Walking a Nanobody Across the Surface of a Bacterial Uracil DNA Glycosylase Superfamily Protein

The target is a bacterial protein of the uracil DNA glycosylase superfamily, whose best-known members remove uracil from DNA. The chain used here may be only one domain of it. The binder is a nanobody, a single antibody domain that reaches its target mainly through three loops, CDR1, CDR2 and CDR3. Every structure and every effect on binding described below was computed, not measured at the bench. Residues are numbered sequentially along each chain, not by an antibody scheme.

Target sequence: MKTIEEKENELFTLWESEFEKNGDSGFCRDGLIFNGALYNEDQNRHSGNQEEIWSKAKRKIVFFMKEANDNEGEDYREWWLYARTGKMFFRMIYSWLNGLTIVGPDSRIPSMIAELDKSIPLCIVNAKKKSGGSFANYNEIYDHVNRYKDFLRQQLDIYSPNIIVCGGSRKMADIAKALYGDVIDFVKMEGSNWIWYSVEKKLILIDSYHPSAPGITNEEKYDTLIEHFQKFLRLNKFDL
Starting design: EVQLVESGGGLVQAGGSLRLSCVASGIPISLLPLAWYRQPPGNERDWVATIVAKNTFYADSVKGRFTVSRDNAKNTLYLQMNSLEPEDTATYYCWDALFHIWGQGTLVTVSS

Structure prediction before any mutation:
């Protein structure tokens, strides 16, 4: 049986070939983060148990983002562990990851933990595999998604997610809905503009702030997302 | 295979103390976000406390009286329960937040 990494690499090889055919360049691989450097301090940044943990994890959480910034041709499955852990973007993702993993329907909402816990697997998927600048061009992102949507859908299928956190306004949630549009008719959670779900697929989409969104505190970004998720848990639509 | 096994329950007088243990097997306990839950007789399970890495969180009803901790060398999660009240009478379960595995439970009875 193929590992997640083998499936990712096979898909990316085909996708990179289609990039070249279309005149695109600078393909950035992403997905399930290699956690070897978090455990195996001695030498090996790659090897780890992220796939074993992922396969058994009750809540398979994917962060679905627009694009990488300013770093063409990188493999973000490795790079994120070393270069960017201190930035607001990643601290917000770690906070959401920790909160989404541990909150229960009747538990107190946990305080923010803005650091990557070695035990919790991290999966980040950019909709556009070519890096962009610091200001998003959503027409360009939509064009890339439309061109490569079958690849992007296949990538998401590798992970079999329960939760997709769409970071970057309604636009990212609309993209995620469209990627599943022929197989899922998402239901909007009553009383929330944040959550859409499918009982059949045991999948929710969370329409969240961009991690670096200005004009709102990190605590408010965190609390709001976890509160909406906890509300969904209380509905008990499926086991999460 | 990950398994969780609780122990340390028993009968204690109000005002007393107990320490519960939860031994994990199949994975280092340092790799698990862990919680204690309790189920009072005839009632639903209630959340008690959670530990993720070095961070701990408590239900309001036990805050200041209970302490969750772990010993990585013994692969064991602890719940130190002080100033016990009859309302703390329950079966106590440990639970991991990643795999949603429950232990079998350990009964705590607090007599008035």
């Amino acid at each position: 049986m193929k590992t997640i990494e083998e499936k990712e690499n096979e898909l990316f090889t085909l996708w990179e070939s289609e990039f070249e055919k279309n005149g695109d360049s600078g393909f950035c691989r992403d997905g399930l983060i290699f956690n070897g450097a978090l455990y195996n301090e001695d030498q090996n940044r790659h090897s780890g148990n992220q796939e074993e943990i992922w396969s058994k994890a009750k809540r398979k959480i994917v962060f679905f983002m627009k694009e990488a910034n300013d770093n063409e041709g990188e493999d973000y499955r490795e790079w994120w562990l070393y270069a960017r852990t201190g930035k607001m973007f990643f601290r917000m993702i770690y906070s959401w990851l920790n909160g989404l993993t541990i909150v229960g329907p009747d538990s107190r909402i946990p305080s923010m933990i803005a650091e990557l816990d070695k035990s919790i697997p991290l999966c980040i998927v950019n909709a556009k595999k070519k890096s962009g600048g610091s200001f998003a061009n959503y027409n360009e992102i939509y064009d890339h998604v439309n061109r490569y949507k079958d690849f992007l859908r296949q990538q998401l299928d590798i992970y079999s997610p329960n939760i997709i956190v769409c970071g970057g306004s309604r636009k990212m949630a609309d993209i995620a809905k469209a990627l599943y549009g022929d197989v899922i008719d998402f239901v909007k959670m009553e009383g929330s503009n944040w959550i859409w779900y499918s009982v059949e697929k045991k999948l929710i989409l969370i329409d969240s702030y961009h991690p670096s969104a200005p004009g709102i505190t990190n605590e408010e970004k965190y609390d709001t997302l976890i509160e909406h998720f906890q509300k969904f848990l209380r509905l008990n639509k499926f086991d999460l | 295979e990950v398994q969780l096994v609780e122990s340390g329950g028993g009968l204690v007088q109000a005002g007393g103390s107990l320490r519960l243990s939860c031994v994990a097997s199949g994975i280092p306990i340092s790799l698990l976000p862990l919680a204690w839950y309790r189920q009072p007789p005839g009632n639903e399970r209630d959340w008690v406390a959670t530990i993720v890495a070095k961070n701990t969180f408590y239900a309001d009803s036990v805050k200041g009286r209970f302490t969750v901790s772990r010993d990585n060398a013994k692969n064991t999660l602890y719940l130190q329960m002080n100033s016990l009240e009859p309302e703390d009478t329950a079966t106590y379960y440990c639970w991991d937040a990643l795999f949603h595995i429950w232990g079998q439970g350990t009964l705590v009875t607090v007599s008035s």

The starting design sits on a surface built from helix residues (I53, K56, N98, T101, I102) and the loops around them. Greasy side chains, chiefly I53, I102, I113 and I120, alternate with charged ones such as K58, R59, R108 and D117. From CDR3, binder F99 lies against target I53, K56 and A57, H100 against K58, and A97 against I102. L98 touches S119 and I120 and pairs backbone to backbone with K58. From CDR2, V52 meets I102 and I113, N55 meets I113, and F57 covers P110, S111 and I113. In CDR1, L31 rests on Y39, and its backbone hydrogen-bonds to S119. Two framework residues also take part: W47 lies on S107 and R108, while K63 sits near R108, two positive charges close together. This design is the first current lead.

The first mutant carries H to Y at position 100, near the end of CDR3. Set against the current lead, its binding is predicted to be inferior, so the lead stays. H100 rests on target K58; Y100 has no reliably predicted position. Tyrosine is also aromatic but larger, and the contacts do not say why it fares worse.

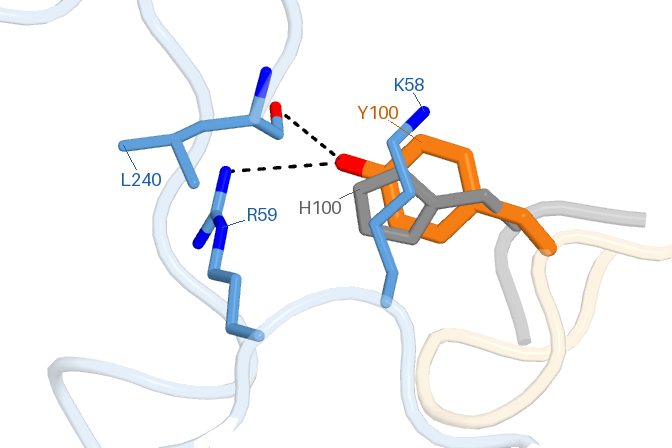
H to Y at position 100, with the old side chain in gray, the new one in orange and target residues K58, R59 and L240 in blue. In every panel, a dashed line is a polar contact in that particular model; some don't hold up in repeat predictions, and the text doesn't count them.

Next comes V to A at position 52, in CDR2. Affinity is predicted to be decreased relative to the current lead, which is kept. V52 packs against target I102 and I113, and A52 is not confidently placed. A likely reason is size: alanine has less greasy surface to offer two isoleucines.

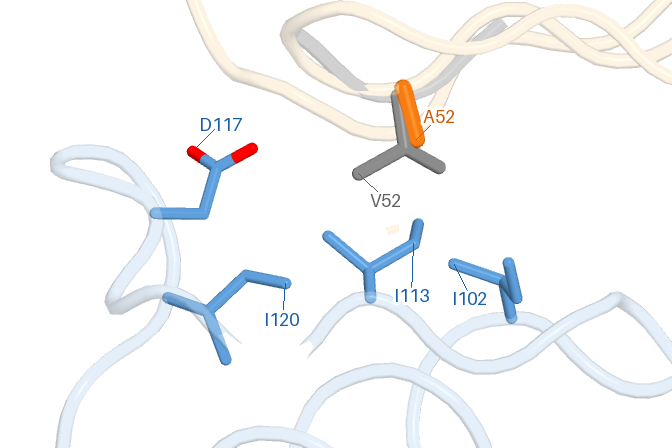
V to A at position 52, laid onto the earlier design's pose, with target residues I102, I113, D117 and I120.

Position 100 is then changed again, this time from H to D. Under this replacement the interface is predicted to become weaker, and the lead is unchanged. The result is instructive, because a negative charge near target K58 and R59 might look attractive on paper. The model finds no dependable position for D100, so the contacts leave the loss unexplained.

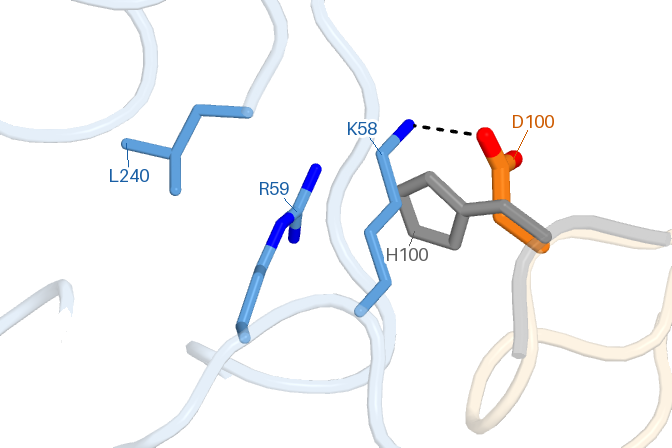
H to D at position 100, with target residues K58, R59 and L240.

The following mutant has two replacements in CDR3: L to Y at position 98 and F to A at position 99. The binder is now expected to bind the target less readily, and neither change is kept. L98 touches S119 and I120, F99 covers I53, K56 and A57, and neither new side chain is placed with confidence. Alanine lacks the broad ring of phenylalanine, which may contribute, but the pair cannot be separated here.

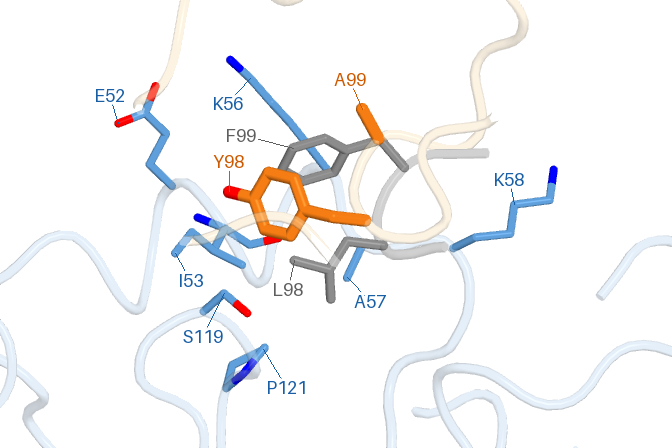
L to Y at position 98 and F to A at position 99, laid onto the earlier design's pose, with target residues E52, I53, K56, A57, K58, S119 and P121.

Now F to I at position 99 is tried alone. In silico, it should lower affinity for the target, so F99 remains. Isoleucine is greasy too, yet I99 has no clear predicted position against I53, K56 and A57. This suggests that the flat aromatic ring matters here, not greasiness alone.

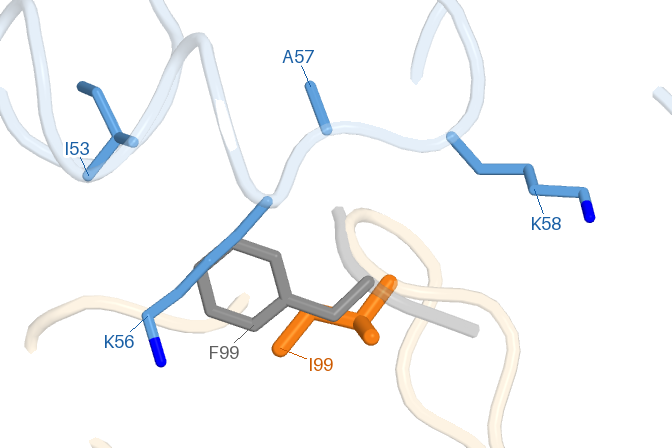
F to I at position 99, with target residues I53, K56, A57 and K58.

The next mutant pairs L to Y at position 31 in CDR1 with N to D at position 55 in CDR2. Set against the current lead, its predicted binding is indistinguishable, and the lead is not replaced. Y31 still rests on Y39, adds contact with S119 and keeps the backbone hydrogen bond there, while D55 still meets I113. V52 gains D117, but F57 loses P110 and L98 loses S119. These small gains and losses may roughly cancel.

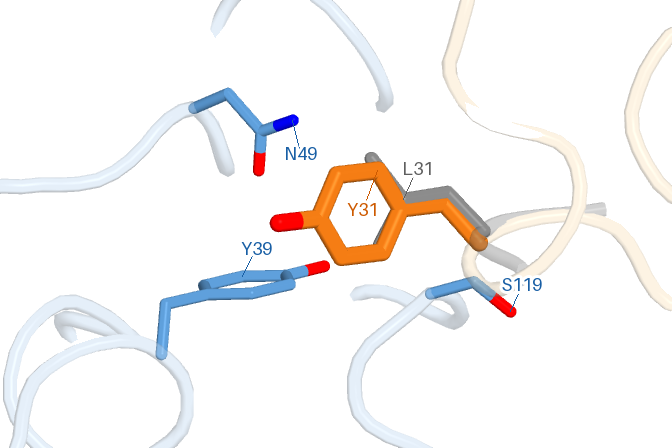
L to Y at position 31, with target residues Y39, N49 and S119.

A to W at position 97, in the middle of CDR3, comes next. Affinity is predicted to be greatly increased relative to the current lead, and this mutant becomes the new lead. A97 reaches only I102, whereas W97 covers T101, I102, V103 and G104, where the helix gives way to a loop. H100 also gains contact with R59, although L31 loses its backbone hydrogen bond to S119. Since this is a single replacement, the gain belongs to it, probably because the large aromatic side chain covers far more of the target.

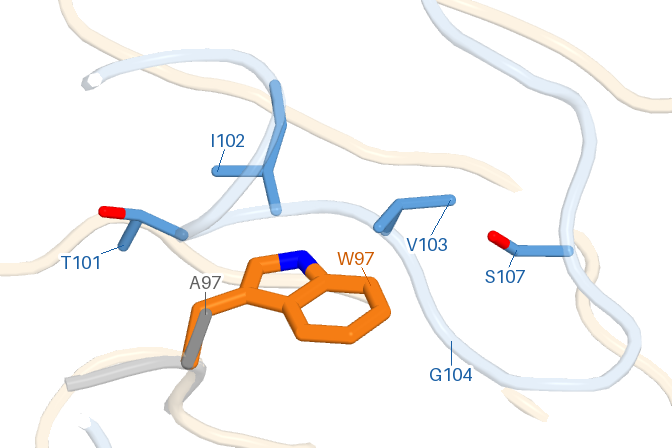
A to W at position 97, with target residues T101, I102, V103, G104 and S107.

On this W97 background, A to D at position 53 is combined with N to T at position 55, both in CDR2. Under these replacements the interface is predicted to become much weaker, and the lead stands. A53 lies lightly against D117; D53 comes near E115, another negative charge. T55 keeps its contact with I113, while L98 loses I53. Repulsion between like charges is a plausible cause, though the two changes were not tested apart.

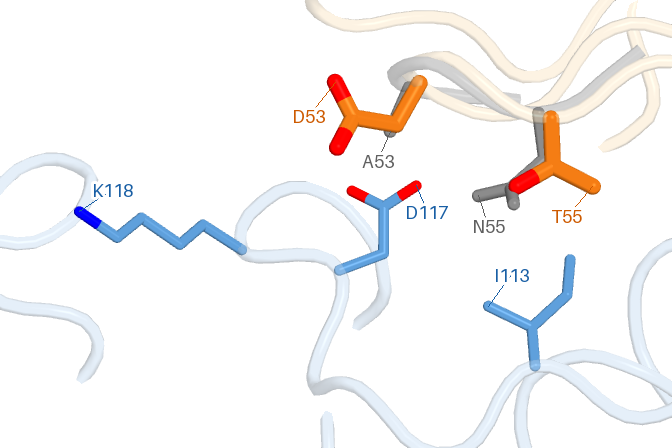
A to D at position 53 and N to T at position 55, with target residues I113, D117 and K118.

Three replacements follow together: P to Y at position 33 in CDR1, Y to S at position 58 in CDR2, and F to I at position 99 in CDR3. The binder is expected to bind the target far less readily, and all three are dropped. P33 has only light contact with T101 and I102, and Y58 only light contact with R108. None of the new side chains is confidently placed. The loss of the ring at position 99 probably contributes, since the same change was unfavorable alone, but the shares of the other two are unknown.

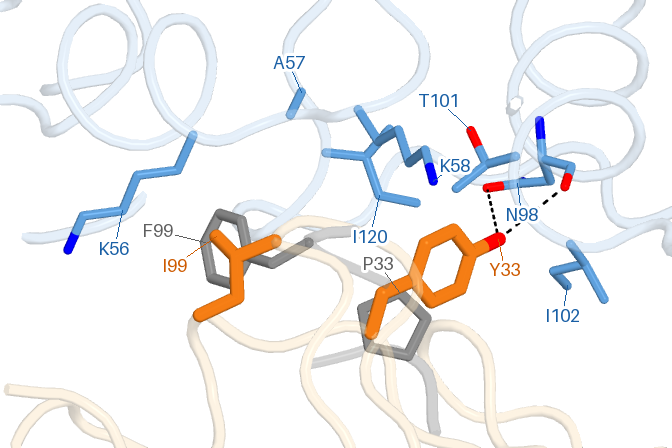
P to Y at position 33 and F to I at position 99, with target residues K56, A57, K58, N98, T101, I102 and I120.

The next mutant replaces F with L at both position 57 and position 99. In silico, the pair should lower affinity for the target, and both phenylalanines stay. L57 keeps P110 and I113 but loses S111; L99 keeps K56 but loses I53 and A57. Elsewhere A53 gains D117, N55 gains a hydrogen bond to E115, and L98 gains A57. Those additions evidently do not compensate, perhaps because leucine offers less surface than a phenyl ring.

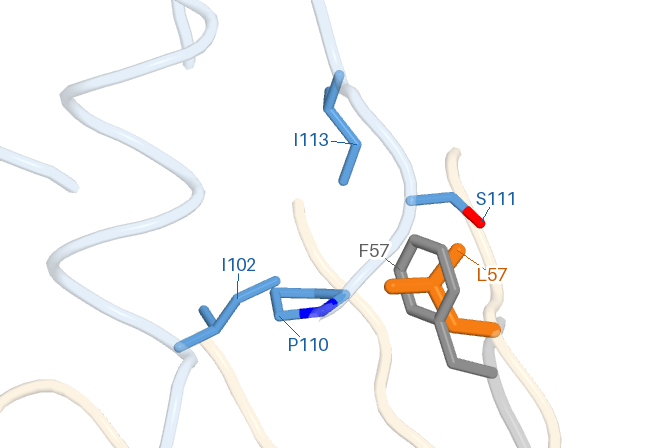
F to L at position 57, with target residues I102, P110, S111 and I113.

Another triple mutant has V to L at position 52, W to A at position 97 and H to G at position 100. Set against the current lead, its binding is predicted to be far inferior, and none of the three is adopted. L52 gains firm contact with N98, I102, I113 and D117, where V52 had only light contact in this lead. But A97 is back to I102 alone, G100 hardly meets K58, and contact with R59 is gone. Shrinking position 97 undoes the earlier single gain, so it is a likely major cause.

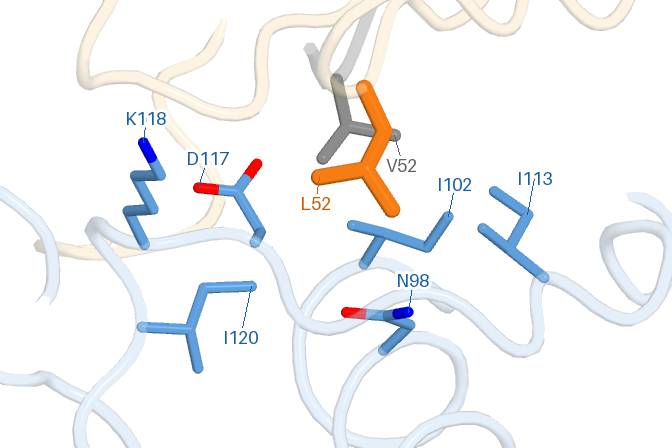
V to L at position 52, with target residues N98, I102, I113, D117, K118 and I120.

V to L at position 52 returns, now with L to S at position 32 in CDR1 and W to F at position 95 in CDR3. Affinity is predicted to be increased relative to the current lead, and all three replacements are carried forward. L52 again packs against N98, I102, I113 and D117, and its longer greasy side chain may help. S32 only grazes S119, and position 95 has no steady target contact before or after. L31 regains its backbone hydrogen bond to S119, P33 and F57 gain I102, and H100 loses R59. The three changes were not separated, so credit stays shared.

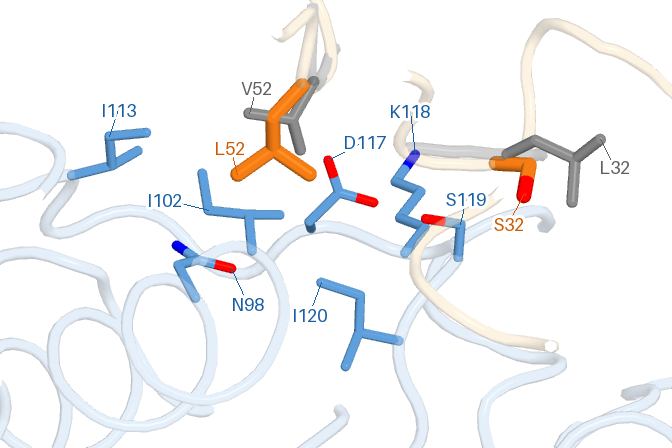
V to L at position 52 and L to S at position 32, with target residues N98, I102, I113, D117, K118, S119 and I120.

Two neighbors in CDR1 change next: L to N at position 31, and S back to the original L at position 32. Under these replacements the interface is predicted to become stronger, and both are kept in the new lead. The contacts do not explain this. N31 only brushes K118 and S119, giving up Y39 and the backbone hydrogen bond, and L32 touches S119 as lightly as S32 did. F57 gains R108, but P33 loses I102 and D60 loses a salt bridge with R108.

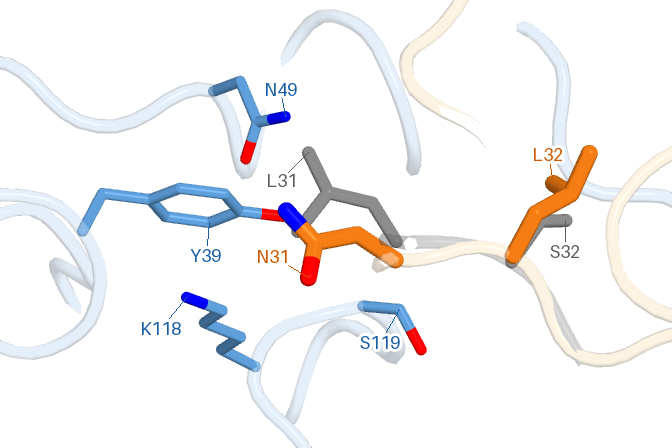
L to N at position 31 and S to L at position 32, with target residues Y39, N49, K118 and S119.

The next mutant joins N to F at position 31 with W to A at position 97. The binder is expected to bind the target much less readily, so N31 and W97 remain. F31 packs more firmly on K118 and S119, P33 regains I102 and D60 regains its salt bridge with R108. Against that, A97 keeps only I102, F57 loses I102 and R108, and L98 loses I120. The lost tryptophan surface is again the likeliest cause, though F31 may add to the harm.

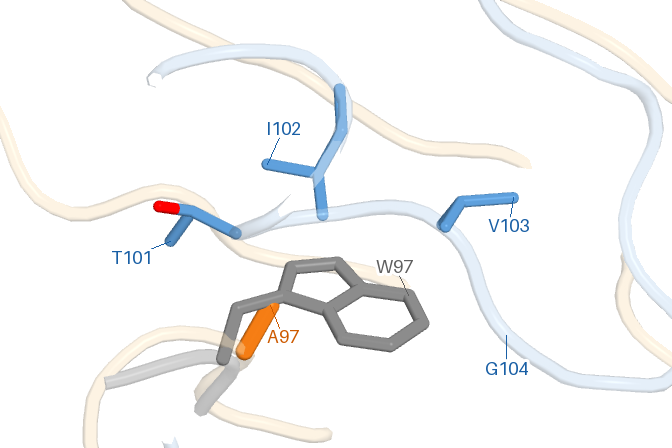
W to A at position 97, with target residues T101, I102, V103 and G104.

Two CDR2 residues then become tyrosine: L to Y at position 52 and F to Y at position 57. In silico, this pair should lower affinity for the target, and neither is kept. Y52 gains a hydrogen bond to N98 but loses D117; Y57 gains one to S111 but loses I102 and I113. T50 also loses I102, N55 loses I113 and W97 loses T101. New polar contacts may not repay the greasy packing given up.

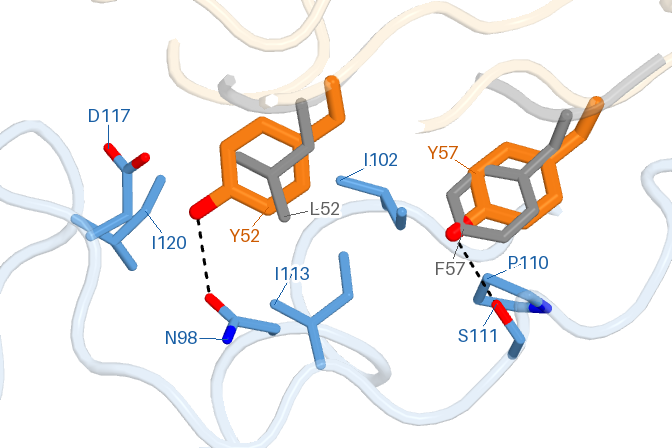
L to Y at position 52 and F to Y at position 57, with target residues N98, I102, P110, S111, I113, D117 and I120.

The trials end here, and the overall best is the lead that carries N31, L52, F95 and W97, with L32 as in the start. Its predicted binding is far better than that of the starting design.

Final design: EVQLVESGGGLVQAGGSLRLSCVASGIPISNLPLAWYRQPPGNERDWVATILAKNTFYADSVKGRFTVSRDNAKNTLYLQMNSLEPEDTATYYCFDWLFHIWGQGTLVTVSS

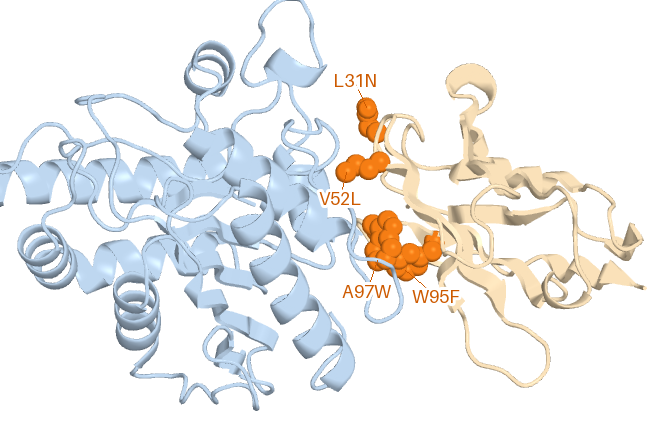
The whole final complex, with the target in pale blue, the binder in pale orange and the side chains that differ from the start as orange spheres.

What does this target want from a binder? The predictions favor a broad, greasy, partly aromatic surface. The clearest lesson is at position 97, where tryptophan covers T101 through G104; going back to alanine accompanies a large loss both times. Position 99 favors phenylalanine against I53, K56 and A57, since isoleucine is worse alone and alanine and leucine appear only in weaker pairs. Position 52 favors a mid-sized greasy side chain facing I102 and I113: alanine is worse alone, leucine belongs to the best design, and tyrosine appears in a weaker pair. Position 57 probably favors phenylalanine, though leucine and tyrosine were tried there only alongside other changes.

At position 100, keep histidine over K58; neither tyrosine nor aspartate replaces it well, for reasons that remain open. Avoid adding negative charge at position 53, near E115 and D117, although that warning rests on a double mutant. Position 31 accepts more variety, and why asparagine serves there is unclear. K63, close to the like-charged R108, was never varied and remains an open question.